Scientist: A methionine sits among the valine, alanines and leucines of a helix in our target, a tetratricopeptide repeat group 5 domain-containing protein from Actinomycetota.

The target sequence is: MTGKELDRSVHLQLRTLSKENADGVAQHLVMVAALLEADEIDAAMAHAETAVRRAGRVPAAREALGMVAYRSGDFARALGEFRTVRRISGSDHLIPLMVDCERGLGRHERALDLAQSPEAKRLPTQEKVELAIVVSGIRRDLGQTDAALLALQIPQLKKSNQPRLAYAYADTLLGLGRADEAREWFQRAADADTDYETDAVERLEELDGVVPTDLLGGADEEDEEIEDSE

The starting design, an 80-residue minibinder, is: SREEMLEKREQWKRFVREDLERFEARVRAVRERARGGSREARRRAEREIDRLNSEFYRKVMPERQKLLGARQFGRYLYFL

In silico complex, binder last:
């Protein structure tokens, strides 16, 4: 098994290595993905570091290390690796993660500057969706929840295949106290979530499972009986 | 169903965790034996680690497919 689970573009990147080294690196890269999926971040780090040690000029190895660092909260290390990927490959696909790394370092102005760069504006559709989600998070960090909602109002929001975008929109609406609208958008997220990536179903249950109304004014206490409000 | 898939994901995570400590200990032992060694000793250690990786890979990836199906890794994981 030589890492057939990896995308073809990753195998193309490995062609500069000997067959034996390429196969070993490919297996380490698959193990990074598998261990991250299993929430074994420390174990994934060892594989990512080995991949970079053996193939430090291969962009996929650097991306793997950056991703493990990102998942562990080491945003400075992640950002450095993602910058290296951009220099080596010329690809900008990691910009949404780099913006989130700047956010994680508390550099909100730098994060927004990168998000507004010409390279970010030319991102493909899915990266634009991820970028919008990150920018909305930055706006919420800054207490700018209306601007966070506005950042999510991109054309892809109207599509039925964007569960993470619909989820972020719903959560932002809830932060604005617009619970009825949030419920609609959590439903859209749940309906689109064919891979079960979000907890939209649980969020809907929380909204629909309003506790009994025993805390409503004196009306609930008038006969010493607590009425639930289902 | 969603509940069935979430349960299988947890089974997958448990399966991985159960053997991970043993695998990591074997890799650490190989690296300790090669610490400060010649370039040849370090190359032998890297090949041995690759064999241990293949062993672990051949154990965990079929179980992932059994529990989770032929699903690709997530987008950011997919490009690793």
């Amino acid at each position: 098994m030589t890492g057939k689970e990896l995308d073809r573009s990753v195998h193309l990147q490995l062609r500069t290595l000997s067959k034996e080294n390429a196969d070993g690196v490919a297996q380490h890269l698959v193990m990074v993905a598998a261990l991250l999926e299993a929430d074994e971040i420390d174990a994934a780090m060892a594989h990512a570091e080995t991949a970079v040690r053996r193939a430090g000029r291969v962009p996929a190895a650097r991306e793997a290390l950056g991703m493990v660092a990102y998942r562990s909260g080491d945003f400075a290390r992640a950002l450095g690796e993602f910058r290296t990927v951009r220099r080596i490959s010329g690809s900008d696909h990691l910009i949404p993660l780099m913006v989130d790394c700047e956010r994680g370092l508390g550099r909100h102005e730098r994060a927004l500057d990168l998000a507004q760069s010409p390279e970010a504006k030319r991102l493909p559709t899915q990266e634009k969706v991820e970028l919008a989600i990150v920018v909305s998070g930055i706006r919420r960090d800054l207490g700018q929840t209306d601007a966070a909602l506005l950042a999510l109002q991109i054309p892809q929001l109207k599509k039925s295949n964007q569960p993470r975008l619909a989820y972020a929109y719903a959560d932002t609406l809830l932060g604005l106290g617009r619970a009825d609208e949030a419920r609609e958008w959590f439903q859209r997220a749940a309906d689109a979530d064919t891979d079960y990536e979000t907890d939209a179903v649980e969020r809907l249950e929380e909204l629909d499972g309003v506790v009994p109304t025993d805390l409503l004014g004196g009306a609930d206490e008038e006969d010493e009986e607590i009425e639930d409000s289902e | 169903s969603r509940e069935e898939m979430l349960e299988k994901r947890e089974q997958w995570k448990r399966f991985v965790r159960e053997d991970l400590e043993r695998f990591e200990a074997r890799v650490r032992a190989v690296r300790e034996r090669a610490r400060g060694g010649s370039r040849e000793a370090r190359r032998r250690a890297e090949r041995e680690i690759d064999r241990l990786n293949s062993e672990f890979y051949r154990k965990v990836m079929p179980e992932r497919q059994k529990l989770l199906g032929a699903r690709q890794f997530g987008r950011y994981l997919y490009f690793l």

Colleague: That is target Met31. Two binder helices and a trailing loop lie across this region. Every structure and outcome here is computed, and none is measured at the bench. Each variant is compared with the parent, meaning the best design so far.

Scientist: What does Trp12→Phe/Val60→Tyr/Arg71→Tyr do to the binder?

Colleague: Predicted binding is much weaker. Phe12 still rests on target Ala38, and Tyr60 gains a hydrogen bond to target Glu37, but Tyr71 gives up the salt bridge to target Asp195. Losing that charge pair may matter, though the replacements can't be separated.

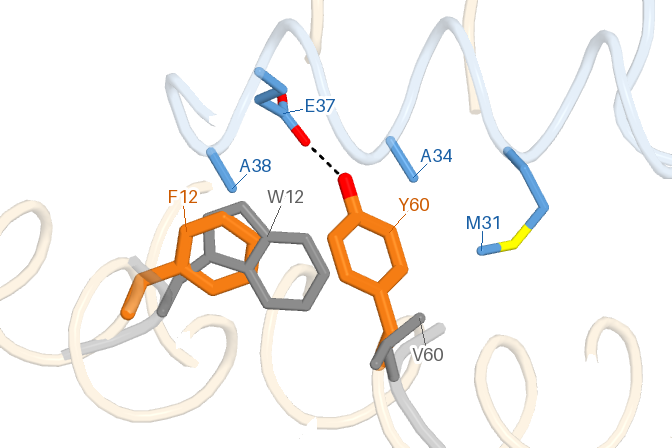
Trp12→Phe/Val60→Tyr near target Ala34, Glu37 and Ala38, with old side chains gray, new ones orange and target residues blue. Dashes in these pictures mark polar contacts in a single prediction; the discussion ignores those that don't recur across predictions.

Scientist: And Trp12→Glu/Arg31→Met/Asp50→Leu?

Colleague: Computed binding drops sharply, and the binder can't be placed reliably. In the parent, Trp12 touches target Ala38 and Asp50 pairs with target Arg54. Leucine can't form that salt bridge, and Glu12 may be repelled by the acidic target residues around Ala38.

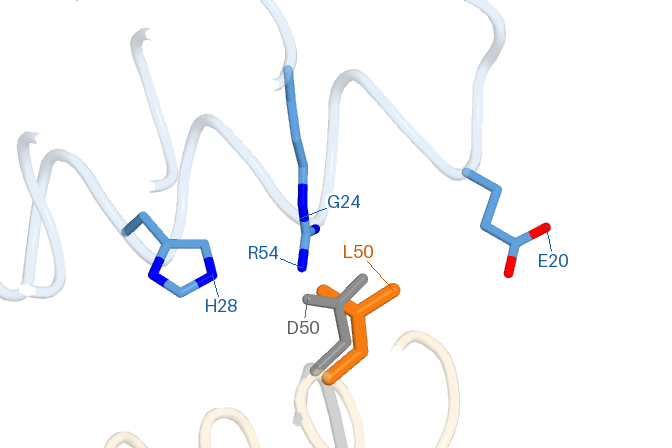
Asp50→Leu, laid onto the parent's pose, near target Glu20, His28 and Arg54.

Scientist: What about Glu46→Ser/Tyr57→Glu?

Colleague: The pair is predicted to be harmful. Ser46 loses salt bridges to target Arg53 and Arg54. Glu57 keeps contact with target Met31 but loses Val30 and the hydrogen bond to Glu5. A charge may be a poor match for that largely nonpolar patch.

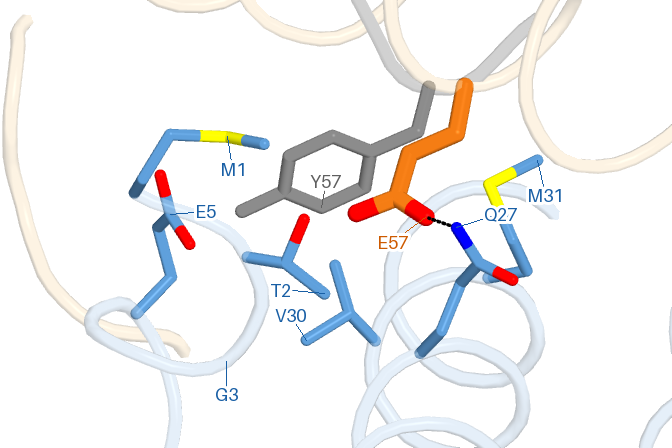
Tyr57→Glu beside target Glu5, Gln27, Val30 and Met31.

Scientist: How does Val60→Pro/Tyr78→Asn fare?

Colleague: Predicted binding is far weaker, with no trustworthy arrangement of the complex. Val60 has no lasting contact in the parent and Tyr78 only grazes target Asp7, so contacts explain little. Proline lacks a backbone hydrogen-bond donor and probably disrupts the binder's second helix.

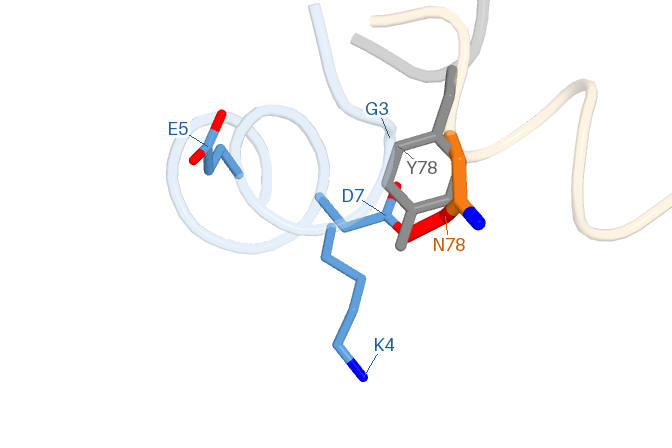
Tyr78→Asn near target Lys4, Glu5 and Asp7.

Scientist: And Tyr57→Ser/Tyr78→Leu?

Colleague: Computed binding goes up, and this becomes the parent. Ser57 only brushes target Met1, Val30 and Met31, where tyrosine sat firmly, and Leu78 skims target Glu63. Elsewhere, binder Asn53 gains contact with target Met31, and binder Phe79 with target Leu97. Removing bulk may let other residues settle closer.

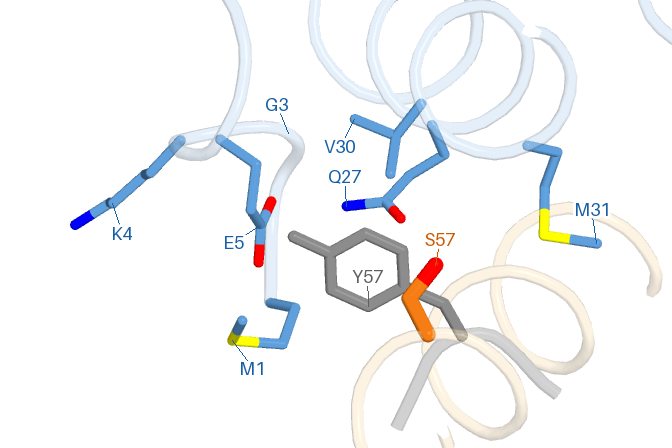
Tyr57→Ser beside target Met1, Gln27, Val30 and Met31.

Scientist: What happens with Asn53→Leu/Phe56→Ala/Arg58→His?

Colleague: Predicted binding is stronger, so all three carry forward into a new parent. Leu53 trades a hydrogen bond to target His28 for packing against Gln27 and His28. Ala56 still touches target Met31, and position 58 moves from target Met1 to Gln27. The binder shifts, bringing its Trp12 and Val16 onto target Ala34, with Trp12 hydrogen-bonding to target Glu37. The smaller Ala56 may allow this fit, but nothing isolates it.

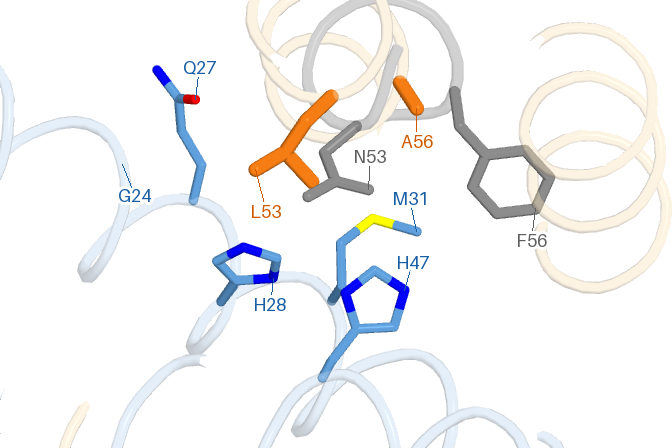
Asn53→Leu/Phe56→Ala against target Gln27, His28 and Met31.

Scientist: What about Met5→Phe/Leu77→Gly?

Colleague: These are predicted to be harmless, but bring no gain, so the parent stays. Phe5 lies against target Tyr196 as methionine did. Gly77 gives up target Ala33 and Leu36, suggesting that this loop contact is dispensable.

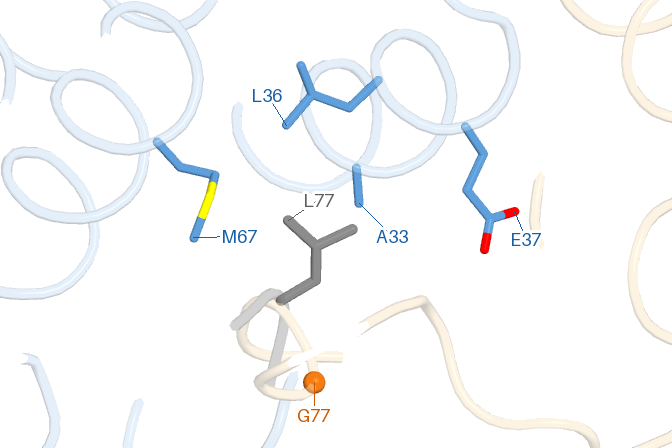
Leu77→Gly near target Ala33 and Leu36.

Scientist: And Arg2→Gln/Arg75→Asp/Leu77→Phe?

Colleague: Computed binding hardly moves. Gln2 stays on target Tyr196 but loses the salt bridge to Glu202, and Asp75 loses the one to target Glu130. Phe77 meets target Ala33 and Glu37. Neither salt bridge appears essential.

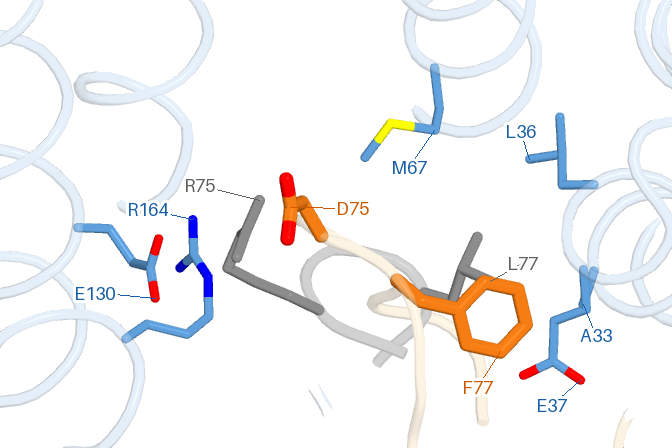
Arg75→Asp/Leu77→Phe near target Ala33, Glu37, Glu130 and Arg164.

Scientist: How about Ser57→Tyr/Leu77→Asn/Leu80→Ile?

Colleague: Predicted binding is much weaker. In this parent, Ser57 nestles against target Gln27, Val30 and Met31. Tyrosine adds hydrogen bonds to target Gly3 and Glu5, but the binder shifts and its Val16 leaves target Ala34 and Leu35. Both replaced loop positions also lose their contacts. The large ring may wedge the helices out of place.

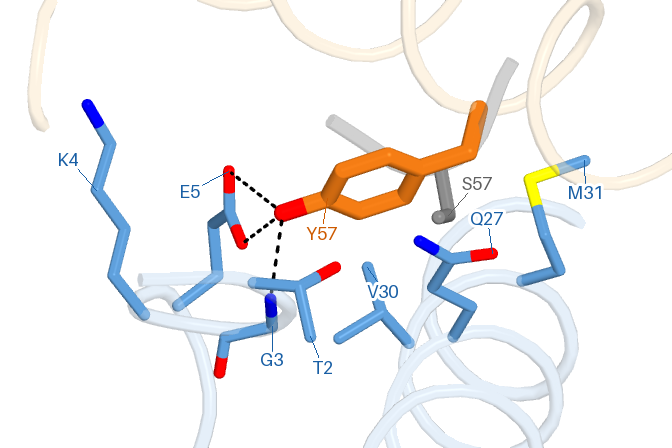
Ser57→Tyr among target Gly3, Glu5, Gln27 and Val30.

Scientist: What does Glu3→Ala/Arg17→Tyr/Arg64→Leu do?

Colleague: Computed binding goes down steeply. Position 3 has no stable contact either way. Tyr17 loses the salt bridge to target Glu40 and the hydrogen bond to the Ala38 backbone. Leu64 gains packing but loses the salt bridge to target Glu37, and the pose changes. This acidic stretch seems to favor positive partners.

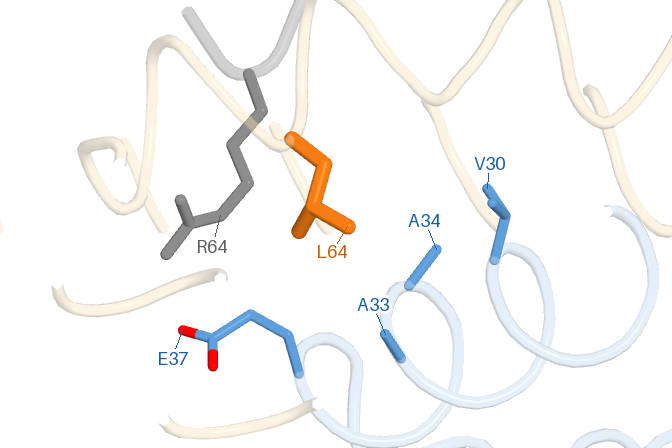
Arg64→Leu beside target Ala33, Ala34 and Glu37.

Scientist: And Tyr76→Phe/Leu80→Ser?

Colleague: Predicted binding is about the same. The ring at 76 moves from target Met67, Leu97 and Glu130 to Ala33 and Leu36, while Ser80 lets go of target Val30. The loop apparently has more than one acceptable arrangement.

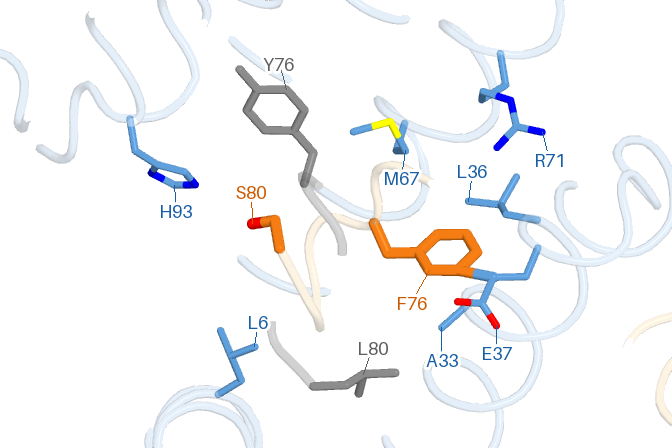
Tyr76→Phe/Leu80→Ser near target Ala33, Leu36 and Met67.

Scientist: What about Leu6→Met/Val60→Ile/Arg75→Ile?

Colleague: The set is predicted to be harmless, without improving on the parent. Position 6 has little contact to lose. Ile60 covers target Val30 and Ala34 just as the parent's valine does, a conservative nonpolar swap. Ile75 exchanges the salt bridge to target Glu130 for contact with Ala64.

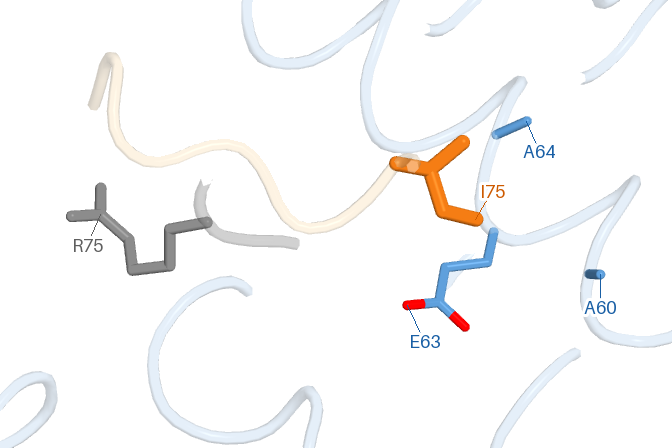
Arg75→Ile near target Ala60, Glu63 and Ala64, with the parent laid onto the new pose.

Scientist: How does Ala56→Tyr/Arg71→Tyr/Phe79→Met fare?

Colleague: It is predicted to be very harmful. Tyr56 still touches target Met31, but the binder moves, losing its Trp12 hydrogen bond and the Val16 contacts with target Ala34 and Leu35. Tyr71 drops the salt bridge to target Asp195, and Met79 leaves target Leu29 and Ala64. Both variants carrying Tyr71 fall heavily, though bulk at 56 could also contribute here.

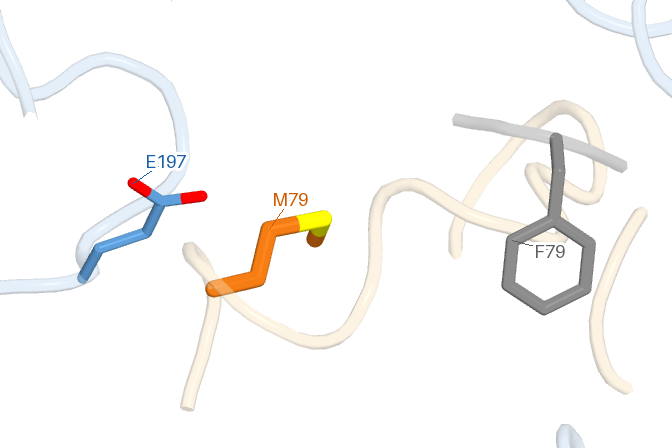
Phe79→Met near target Glu197, with the parent laid onto the new pose.

Scientist: And Asp50→Glu/Leu53→Ile?

Colleague: Computed binding goes down. Glu50 replaces an awkward closeness to target Glu20 with a salt bridge to Arg54, which looks favorable. However, Ile53 keeps target His28 while losing Gln27, and binder Ser57 and Val60 both lose target Val30. The lost packing may outweigh the new charge pair.

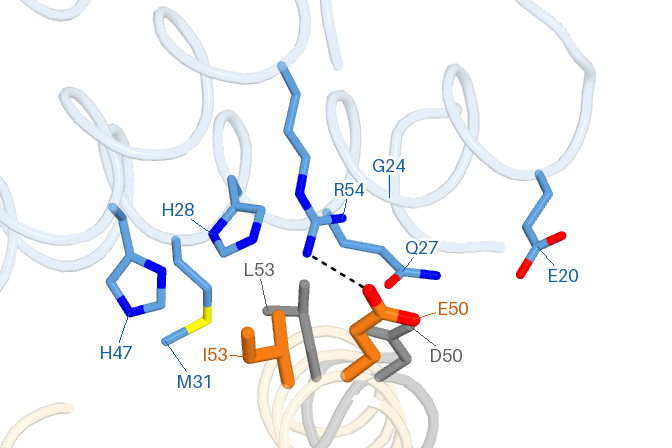
Asp50→Glu/Leu53→Ile near target Glu20, Gln27, His28 and Arg54.

Scientist: What happens with Arg17→Ser/Phe23→Gln/Ser57→Tyr?

Colleague: Predicted binding is weaker. Ser17 scarcely reaches target Glu40, and Gln23 loses the ring's contact with target His47. Tyr57 again bonds to target Gly3 and Glu5 as the binder shifts and its Val16 leaves target Ala34 and Leu35. Any of the three could be responsible.

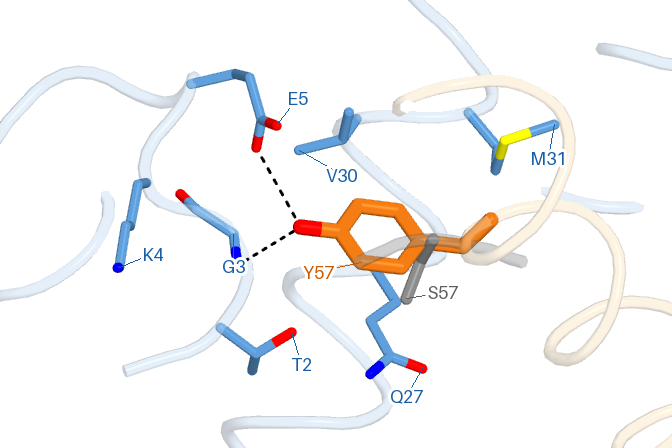
Ser57→Tyr near target Gly3, Glu5, Val30 and Met31.

Scientist: How about Ser57→Tyr/His58→Arg/Leu80→Ile?

Colleague: That combination is predicted to be harmful. Arg58 loses target Gln27, and Ile80 loses target Val30. Tyr57 makes the same hydrogen bonds, and binder Val16 loses the same contacts. This pattern recurs whenever tyrosine returns, which points toward its bulk, although it never comes alone.

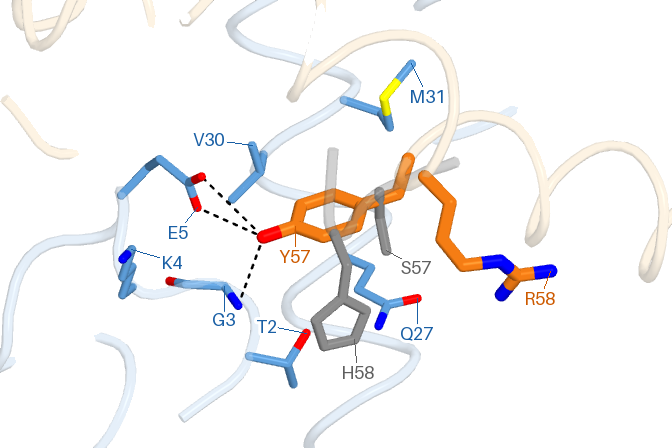
Ser57→Tyr/His58→Arg near target Gly3, Glu5 and Gln27.

Scientist: And Lys13→His/Leu20→Met/Phe79→Trp?

Colleague: Computed binding is essentially unchanged, and the parent stays. Met20 keeps leucine's contacts with target Leu35, Glu40 and Ala43. His13 gains a hydrogen bond to the backbone of target Glu37, and Trp79 leaves target Leu29 and Ala64 to bond with Glu37 as well. The extra hydrogen bonds bring no evident net gain.

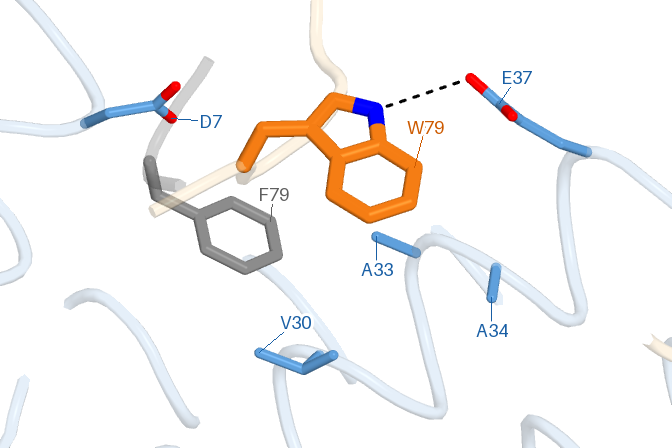
Phe79→Trp near target Ala33, Ala34 and Glu37, with the parent laid onto the new pose.

Scientist: Which design comes out best overall?

Colleague: The one carrying Asn53→Leu/Phe56→Ala/Tyr57→Ser/Arg58→His/Tyr78→Leu. Its predicted binding is stronger than the starting design's, and its interface is modelled with confidence.

Its sequence is: SREEMLEKREQWKRFVREDLERFEARVRAVRERARGGSREARRRAEREIDRLLSEASHKVMPERQKLLGARQFGRYLLFL

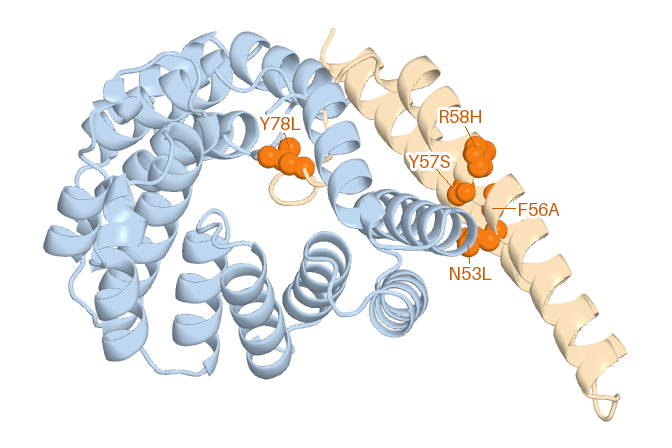
The whole final complex, with the target pale blue, the binder pale orange and side chains that differ from the start as orange spheres.

Scientist: So what does this target want from a binder?

Colleague: The predictions favor a close fit along the target helix from Gln27 to Ala38. On the binder's second helix, that means small residues at 56 and 57 against target Met31, leucine at 53, histidine at 58, and valine or isoleucine at 60. On its first helix, Trp12, Val16 and a leucine or methionine at 20 cover target Ala34 and Leu35. Around this core, they favor binder arginines at 17, 64 and 71, facing target Glu40, Glu37 and Asp195. These preferences are inferred from grouped replacements.

Binder positions 75 to 80 tolerate a good deal of change. The things to avoid are tyrosine at 56, 57 or 60, proline within the second helix, glutamate at 12 or 57, and removal of those three arginines. Above all, the predictions favor keeping the helices snugly packed over adding a hydrogen bond or salt bridge at the expense of that fit.